An arginine on a loop near the target's N-terminus marks one end of this binding site, where it pairs with acidic side chains from the binder. The target is a hemerythrin-like metal-binding domain-containing protein from Eubacteriales, and the binder is a 67-residue miniprotein that meets it with two helices. All structures and binding outcomes here are computed predictions, with no experiment behind them.

Target sequence: MAIKWRDSLAIGITEIDDQHKKLFEAIDKLFTACIQGKGKEEVVNTIKFLEDYTIVHFTDEQEMHKKYNYPERDAHRKIHDNFLKNFEKLKEQFEQEGASPLFISTINKQVVDWLIQHIGKADKAFAAFVKG

Starting binder: DNVMFEQFLDFNKVIDEMIDAYLKRQLAKLGPGGGKKQVAAAKKEAAAIDKKLRQDNLDRYKAYLAQ

Modelled complex:
Amino acid sequence: MAIKWRDSLAIGITEIDDQHKKLFEAIDKLFTACIQGKGKEEVVNTIKFLEDYTIVHFTDEQEMHKKYNYPERDAHRKIHDNFLKNFEKLKEQFEQEGASPLFISTINKQVVDWLIQHIGKADKAFAAFVKG
Amino acid sequence: DNVMFEQFLDFNKVIDEMIDAYLKRQLAKLGPGGGKKQVAAAKKEAAAIDKKLRQDNLDRYKAYLAQ
Repeated sequence: MAIKWRDSLAIGITEIDDQHKKLFEAIDKLFTACIQGKGKEEVVNTIKFLEDYTIVHFTDEQEMHKKYNYPERDAHRKIHDNFLKNFEKLKEQFEQEGASPLFISTINKQVVDWLIQHIGKADKAFAAFVKG
Repeated sequence: DNVMFEQFLDFNKVIDEMIDAYLKRQLAKLGPGGGKKQVAAAKKEAAAIDKKLRQDNLDRYKAYLAQ
């Protein structure tokens, strides 16, 4: 397993925590497909699933921000929008390079490191607001 | 709060697996007709990529610590 969910990433909101676990699972499937040299179509389908699920997850979070009248919801949405914009660039890199070691390193930087830091800062800030 | 350090360590292991698999695929493309020069070039390329990825991983972790 190329990436591991860790309990310290939990923000204490069950629906969001469950979706974060599924994001880590989807990322792990992408890494595994790339490392194992799966065909282009299988890797593309895995990338597509990850993007589609990320959009669902961001939408659900943003609806919850609205429900709680979270004052930082617009700033949080801009962070999500920027990630999706950068994800388009990652898809373009795959089209040019395939599942190269450089592409896998880009996934680690643009997706995994981003997600860990986003959860630990922005998502935990929302959870703190809900509890407060 | 060691998640970023643990990811740094785990990704170094991912690099090990990735480079081994990448080199095996490059050598397989050469087939039984691959000469010593072609095999050596593939190994040199894989070693260079390995070094770059490990440095990039370290640089990302250092940048995280600096913020």

Each mutant is compared with the parent sequence, meaning the best design so far. An edit is carried forward only if it improves predicted binding.

Problem: What happens to binding if we go with F11W?

Solution: Predicted binding gets weaker. In binder helix 1, Phe11 rests against the target's Phe31, Ile104, Ser105 and Asn108. Tryptophan keeps these and adds target Ile3, but binder Gln7 loses target Val112, and binder Leu53 loses target Pro101. The larger ring may gain its extra reach by unsettling the fit elsewhere.

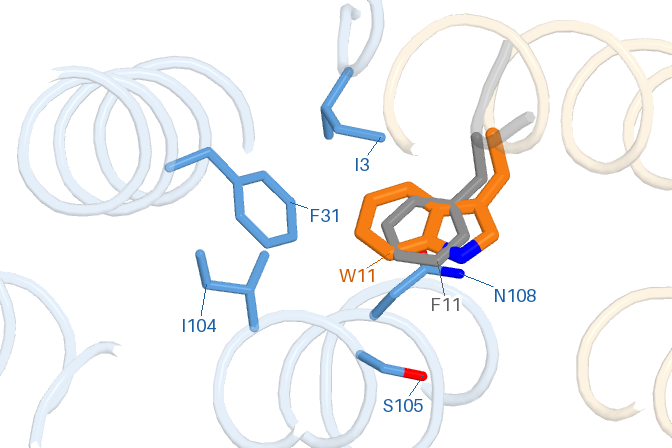
F11W, with the old side chain gray, the new one orange, and target Ile3, Phe31, Ile104, Ser105 and Asn108 blue. Dashes in these pictures mark polar contacts in a single prediction; the text follows the consensus of the predictions, so the two can differ.

Problem: In terms of binding, is R54K an improvement or a regression over the parent sequence?

Solution: Neither; it is predicted to perform on par. Binder Arg54, in helix 2, makes no lasting contact with the target, and neither does lysine, which also preserves the positive charge.

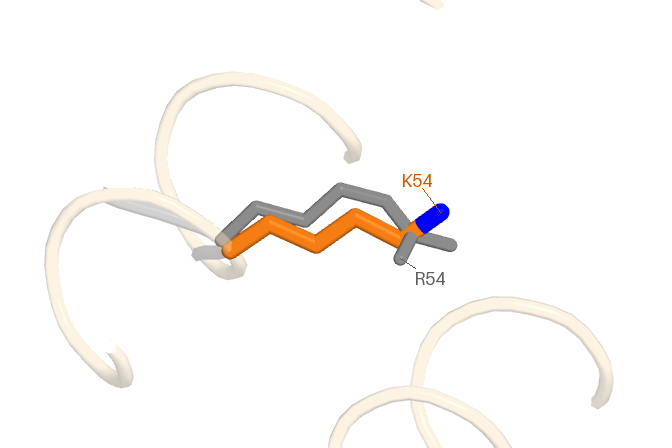
R54K, with no target residue near enough to draw.

Problem: Would you expect E6Q to help this binder engage the target?

Solution: No, modelled engagement seems unaffected. Glu6 in binder helix 1 forms a salt bridge with target Arg6. Glutamine gives up the charge but still lies against the arginine, suggesting that this particular bridge is dispensable.

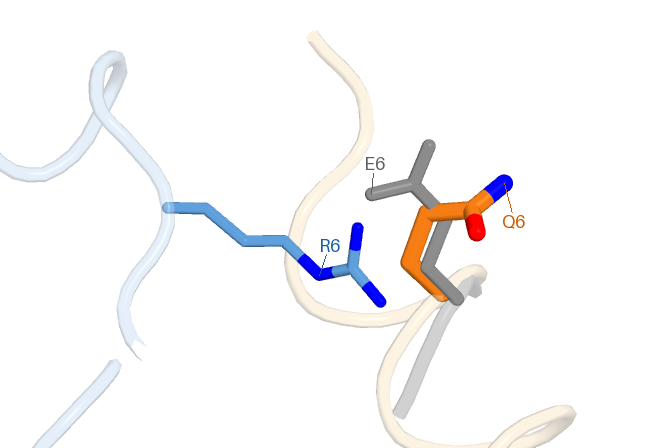
E6Q beside target Arg6.

Problem: What would you expect F11V to do to the strength of binding, if anything?

Solution: Weaken it greatly, the prediction says. With valine replacing binder Phe11, the binder cannot be placed reliably, so there are no new contacts to read. A short, branched side chain probably cannot span the surface between target Phe31 and Asn108.

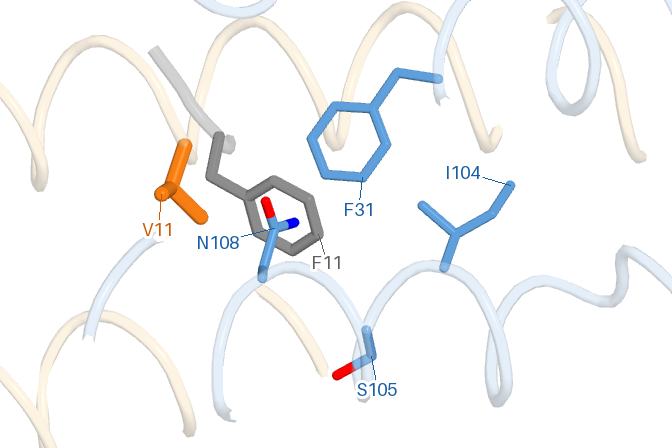
F11V with target Phe31, Ile104, Ser105 and Asn108.

Problem: What happens to binding with M18I?

Solution: It is predicted to improve. Met18 in binder helix 1 touches target Pro101 and Ile104. Isoleucine holds both and adds target Ile35, although binder Phe11 slips away from target Ile104. The branched side chain seems to bridge these neighbouring hydrophobic patches better. M18I joins the parent sequence.

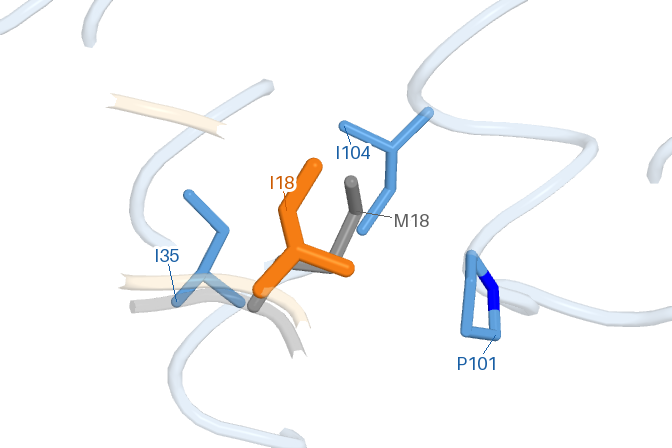
M18I among target Ile35, Pro101 and Ile104.

Problem: Is the E17R mutant an improvement or a regression?

Solution: Neither; computed binding stays about level. Glu17 in binder helix 1 only grazes target Ile35, while arginine settles against it, and binder Asp1 gains a hydrogen bond to target Ser8. The added contacts and reversed charge bring no clear net benefit.

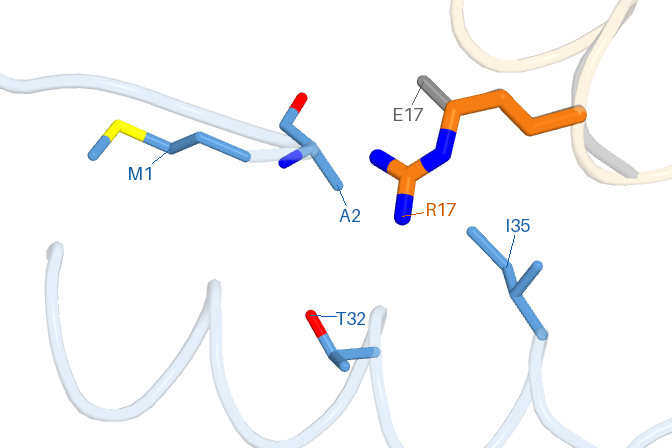
E17R near target Met1, Ala2, Thr32 and Ile35.

Problem: Should I49L help the binder engage its target?

Solution: No, predicted engagement is much the same. Ile49 in binder helix 2 leans on target Pro101, whereas leucine leans on the adjacent Leu102. Binder Arg25 also picks up target Gly37. Swapping one hydrophobic partner for another looks like an even trade.

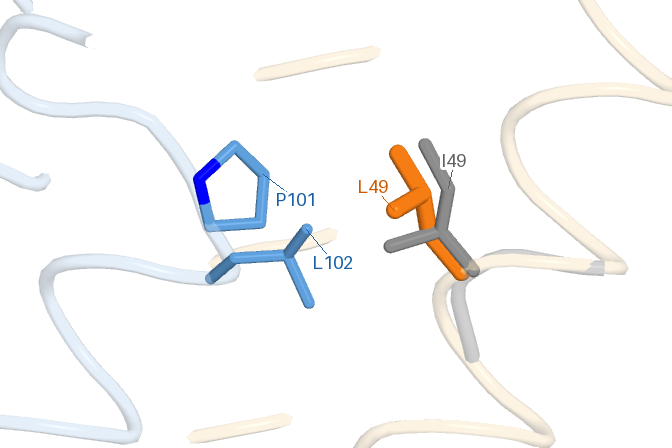
I49L beside target Pro101 and Leu102.

Problem: What, if anything, should L53F do to binding strength?

Solution: It is expected to weaken it sharply. Leu53 in binder helix 2 sits against target Pro101, and with phenylalanine no dependable bound arrangement emerges. The space may be shaped too closely around leucine to take a rigid ring.

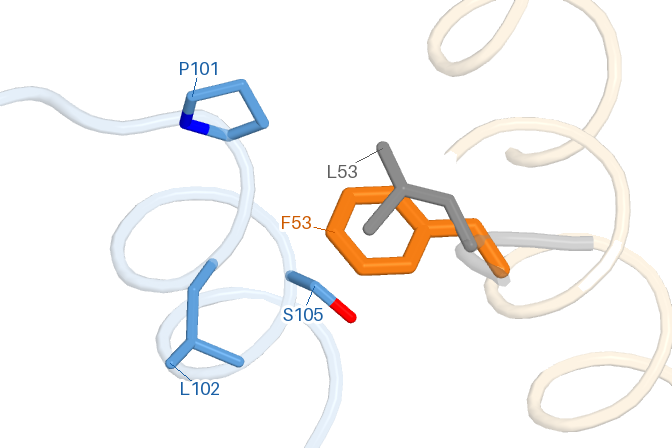
L53F with target Pro101, Leu102 and Ser105.

Problem: What happens to binding if we go with L53M?

Solution: Predicted binding gets much weaker. Methionine touches target Pro101 just as binder Leu53 does, and binder Phe11 even regains target Ile104, so the contacts do not explain the drop. Taken with L53F, it suggests that leucine's shape matters beyond its hydrophobicity.

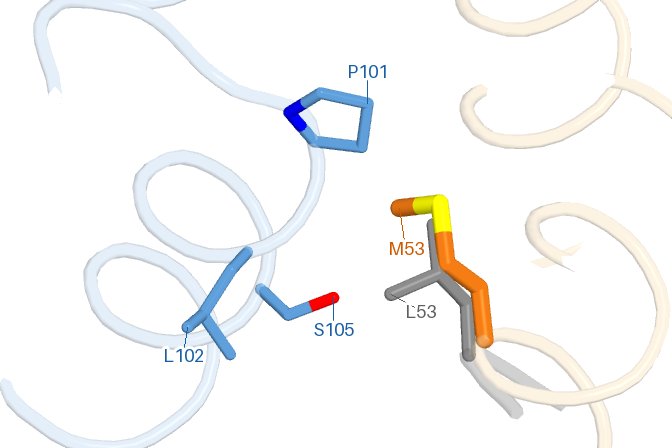
L53M with target Pro101, Leu102 and Ser105.

Problem: For binding, is F11H a step forward or back from the parent sequence?

Solution: A large predicted step back. Binder Phe11 now contacts target Phe31, Ser105 and Asn108, of which histidine keeps only Asn108. The losses spread along helix 1, as binder Val3, Met4 and Val14 let go of target Ile116, Asp113 and Ala2, respectively. A smaller, more polar ring apparently seats the helix poorly.

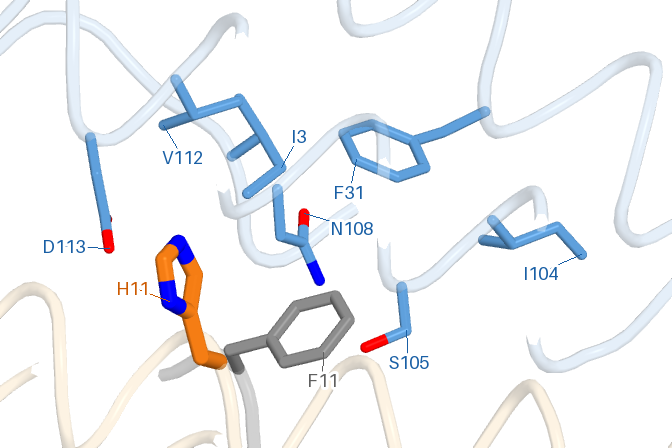
F11H amid target residues including Phe31, Ile104, Ser105 and Asn108.

Problem: Would you expect F11Y to help engagement?

Solution: No, it is predicted to hinder it. Tyrosine at binder position 11 retains target Phe31 and Asn108 but loses Ser105, while binder Arg25 gains target Gly37. Since even an added hydroxyl is costly, this spot seems to suit both the size and the nonpolar character of phenylalanine.

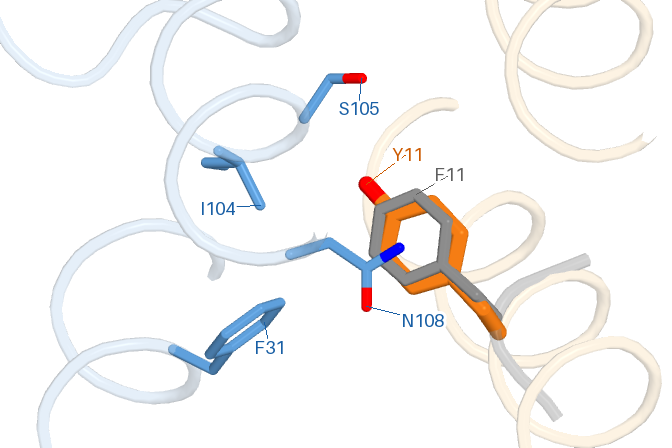
F11Y with target Phe31, Ile104, Ser105 and Asn108.

Problem: What would you expect Y22W to do to binding?

Solution: Probably nothing, going by the prediction. Tyr22 in binder helix 1 lies against target Pro101, and so does tryptophan. Aromatic faces generally pair well with proline, and either ring appears to serve.

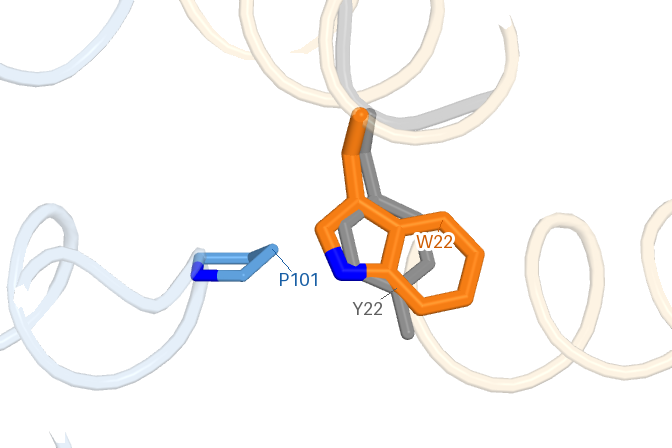
Y22W beside target Pro101.

Problem: What happens to binding with V3D?

Solution: Nothing really; the prediction is roughly unchanged. Val3, early in binder helix 1, touches target Leu9 and Ile116. Aspartate keeps Leu9, drops Ile116 and hydrogen-bonds to target Ser8, while binder Val14 shifts from target Ala2 to Ile3. The polar bond may offset the lost packing.

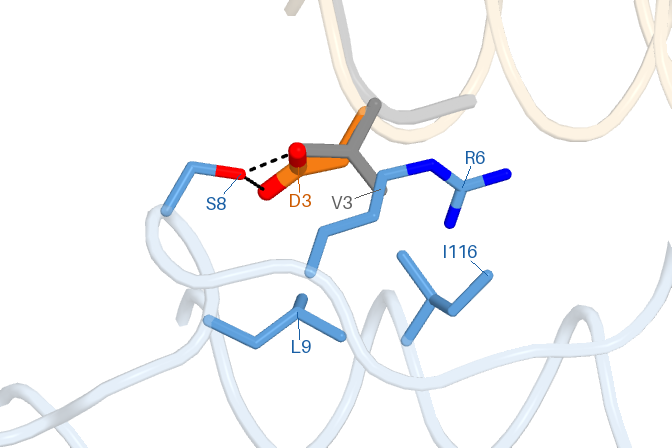
V3D near target Arg6, Ser8, Leu9 and Ile116.

Problem: Is R25L an improvement or a regression over the parent sequence?

Solution: A predicted regression. Arg25, late in binder helix 1, hydrogen-bonds to the backbone of target Ile35. Leucine finds no stable partner, and binder Ala21 loses its hold on that same isoleucine. A purely hydrophobic side chain may be a poor neighbour for this polar stretch of backbone.

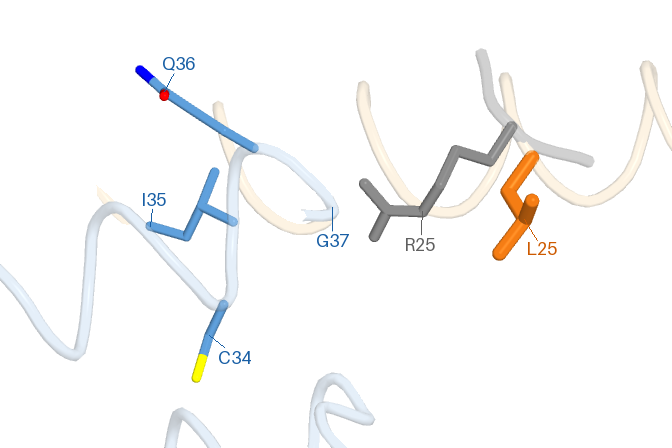
R25L with target Cys34, Ile35, Gln36 and Gly37.

Problem: Would A21Y help this binder engage the target?

Solution: No, it is expected to hinder engagement. Ala21 in binder helix 1 tucks against target Ile35. Tyrosine keeps that contact and reaches target Gln36, and binder Glu17 gains target Met1. These gains do not account for the decline, though a bulky ring may fit awkwardly where a methyl group is enough.

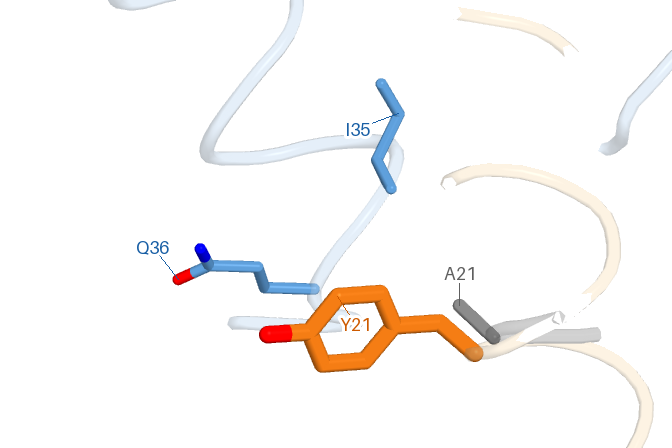
A21Y beside target Ile35 and Gln36.

Problem: What effect, if any, would you expect from Y64Q?

Solution: Much weaker predicted binding. Tyr64, late in binder helix 2, rests on target Gln117, whereas glutamine merely brushes it and target Asp113. Binder Val3 also loses target Leu9 and Ile116, and binder Met4 loses target Asp113. Gains elsewhere, including a hydrogen bond from binder Gln7 to that aspartate, do not compensate. The ring may brace this whole end of the interface.

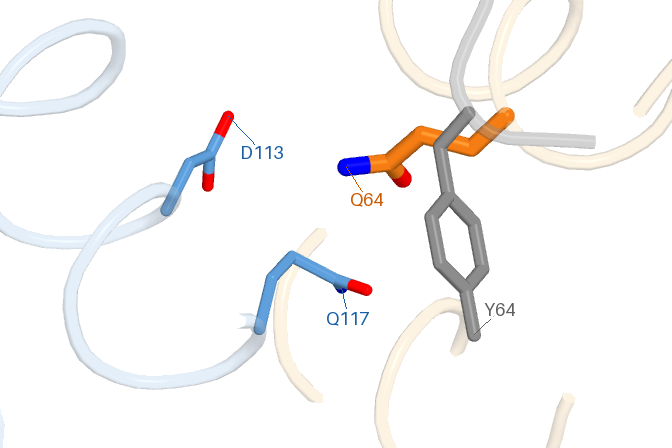
Y64Q with target Asp113 and Gln117.

Problem: What happens to binding if we go with R25Q?

Solution: Very little changes in the prediction. Glutamine lacks binder Arg25's backbone hydrogen bond and only skims target Ile35 and Gly37, while binder Arg60 gains a hydrogen bond to target Ser105. Set beside R25L, this suggests that polarity at position 25 matters more than the specific bond.

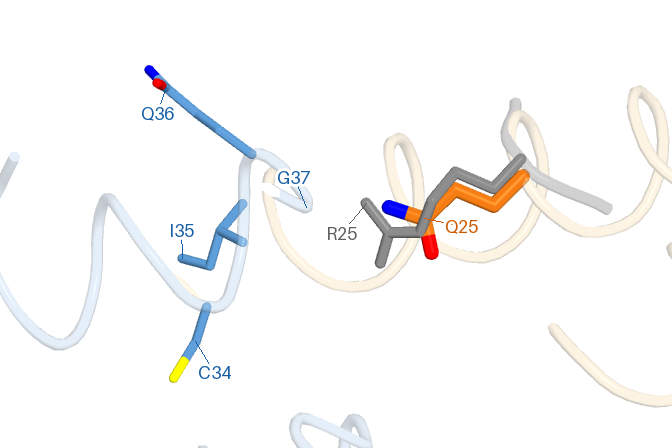
R25Q with target Cys34, Ile35, Gln36 and Gly37.

Problem: In terms of binding, is V3Y an improvement or a regression?

Solution: A large regression, as modelled. Tyrosine keeps binder Val3's contacts with target Leu9 and Ile116, adds target Arg6 and hydrogen-bonds to the backbone of target Lys4. Nothing there explains the loss. Because aspartate is tolerated, bulk is a likelier cause than polarity.

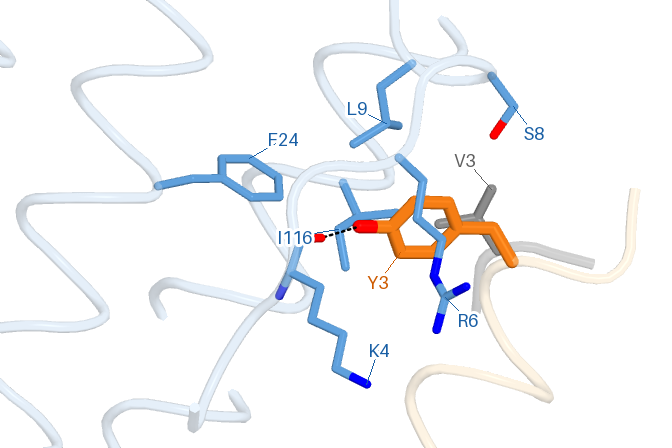
V3Y among target residues including Lys4, Arg6, Leu9 and Ile116.

Problem: Would you expect V14M to help the binder engage?

Solution: Yes, it is predicted to help. Val14 in binder helix 1 touches target Ala2 and Phe31, and methionine extends that reach to Ile3 and Ile35. Binder Phe11 gives up target Phe31, while binder Arg25 gains target Gly37. The longer, flexible side chain plausibly fills hydrophobic space that valine leaves open. V14M joins the parent sequence.

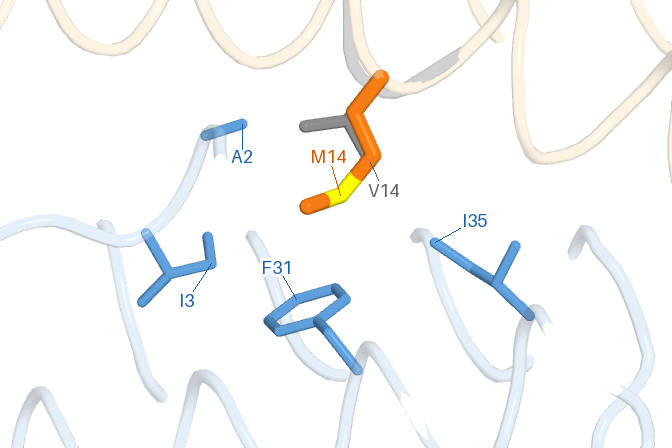
V14M among target Ala2, Ile3, Phe31 and Ile35.

The best design overall is M18I+V14M. It is predicted to bind far better than the starting binder, and its interface is modelled with confidence.

Final binder: DNVMFEQFLDFNKMIDEIIDAYLKRQLAKLGPGGGKKQVAAAKKEAAAIDKKLRQDNLDRYKAYLAQ

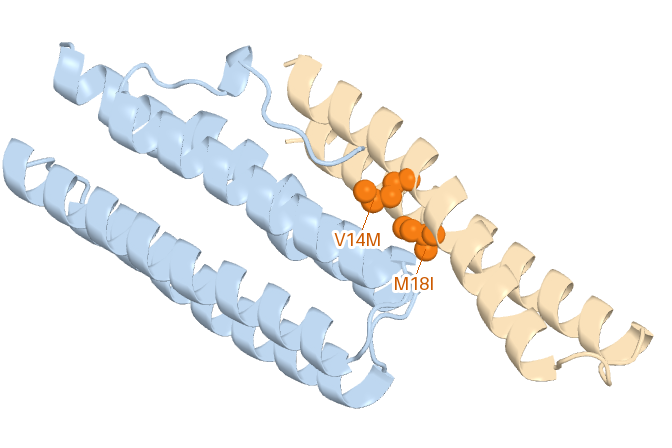
The whole final complex, with the target pale blue, the binder pale orange, and the binder's changed side chains, Met14 and Ile18, as orange spheres.

So what does this target want? The predictions favor well-fitted hydrophobic side chains in the middle of binder helix 1. Met14 covers target Ala2, Ile3, Phe31 and Ile35, while binder Ile18 links target Ile35 to Pro101 and Ile104. They also favor keeping binder Phe11 against target Ser105 and Asn108, binder Leu53 against target Pro101, and binder Tyr64 against target Gln117. Every replacement tried at those three positions fares worse.

Around that core, the binder does best with compact side chains at positions 3 and 21 and a polar one at 25. Positions 6, 17, 22, 49 and 54 each tolerate the one alternative tried. Salt bridges from binder Asp10 to target Arg6 and from binder Arg60 to target Asp113 persist, though their importance is untested.

The predictions argue against new rings at binder positions 3, 21 and 53, leucine at 25, and changes to the size or polarity of the ring at 11. Extra contacts alone are an unreliable guide: the edits that help here are modest hydrophobic swaps that keep the position's existing partners and also reach target Ile35.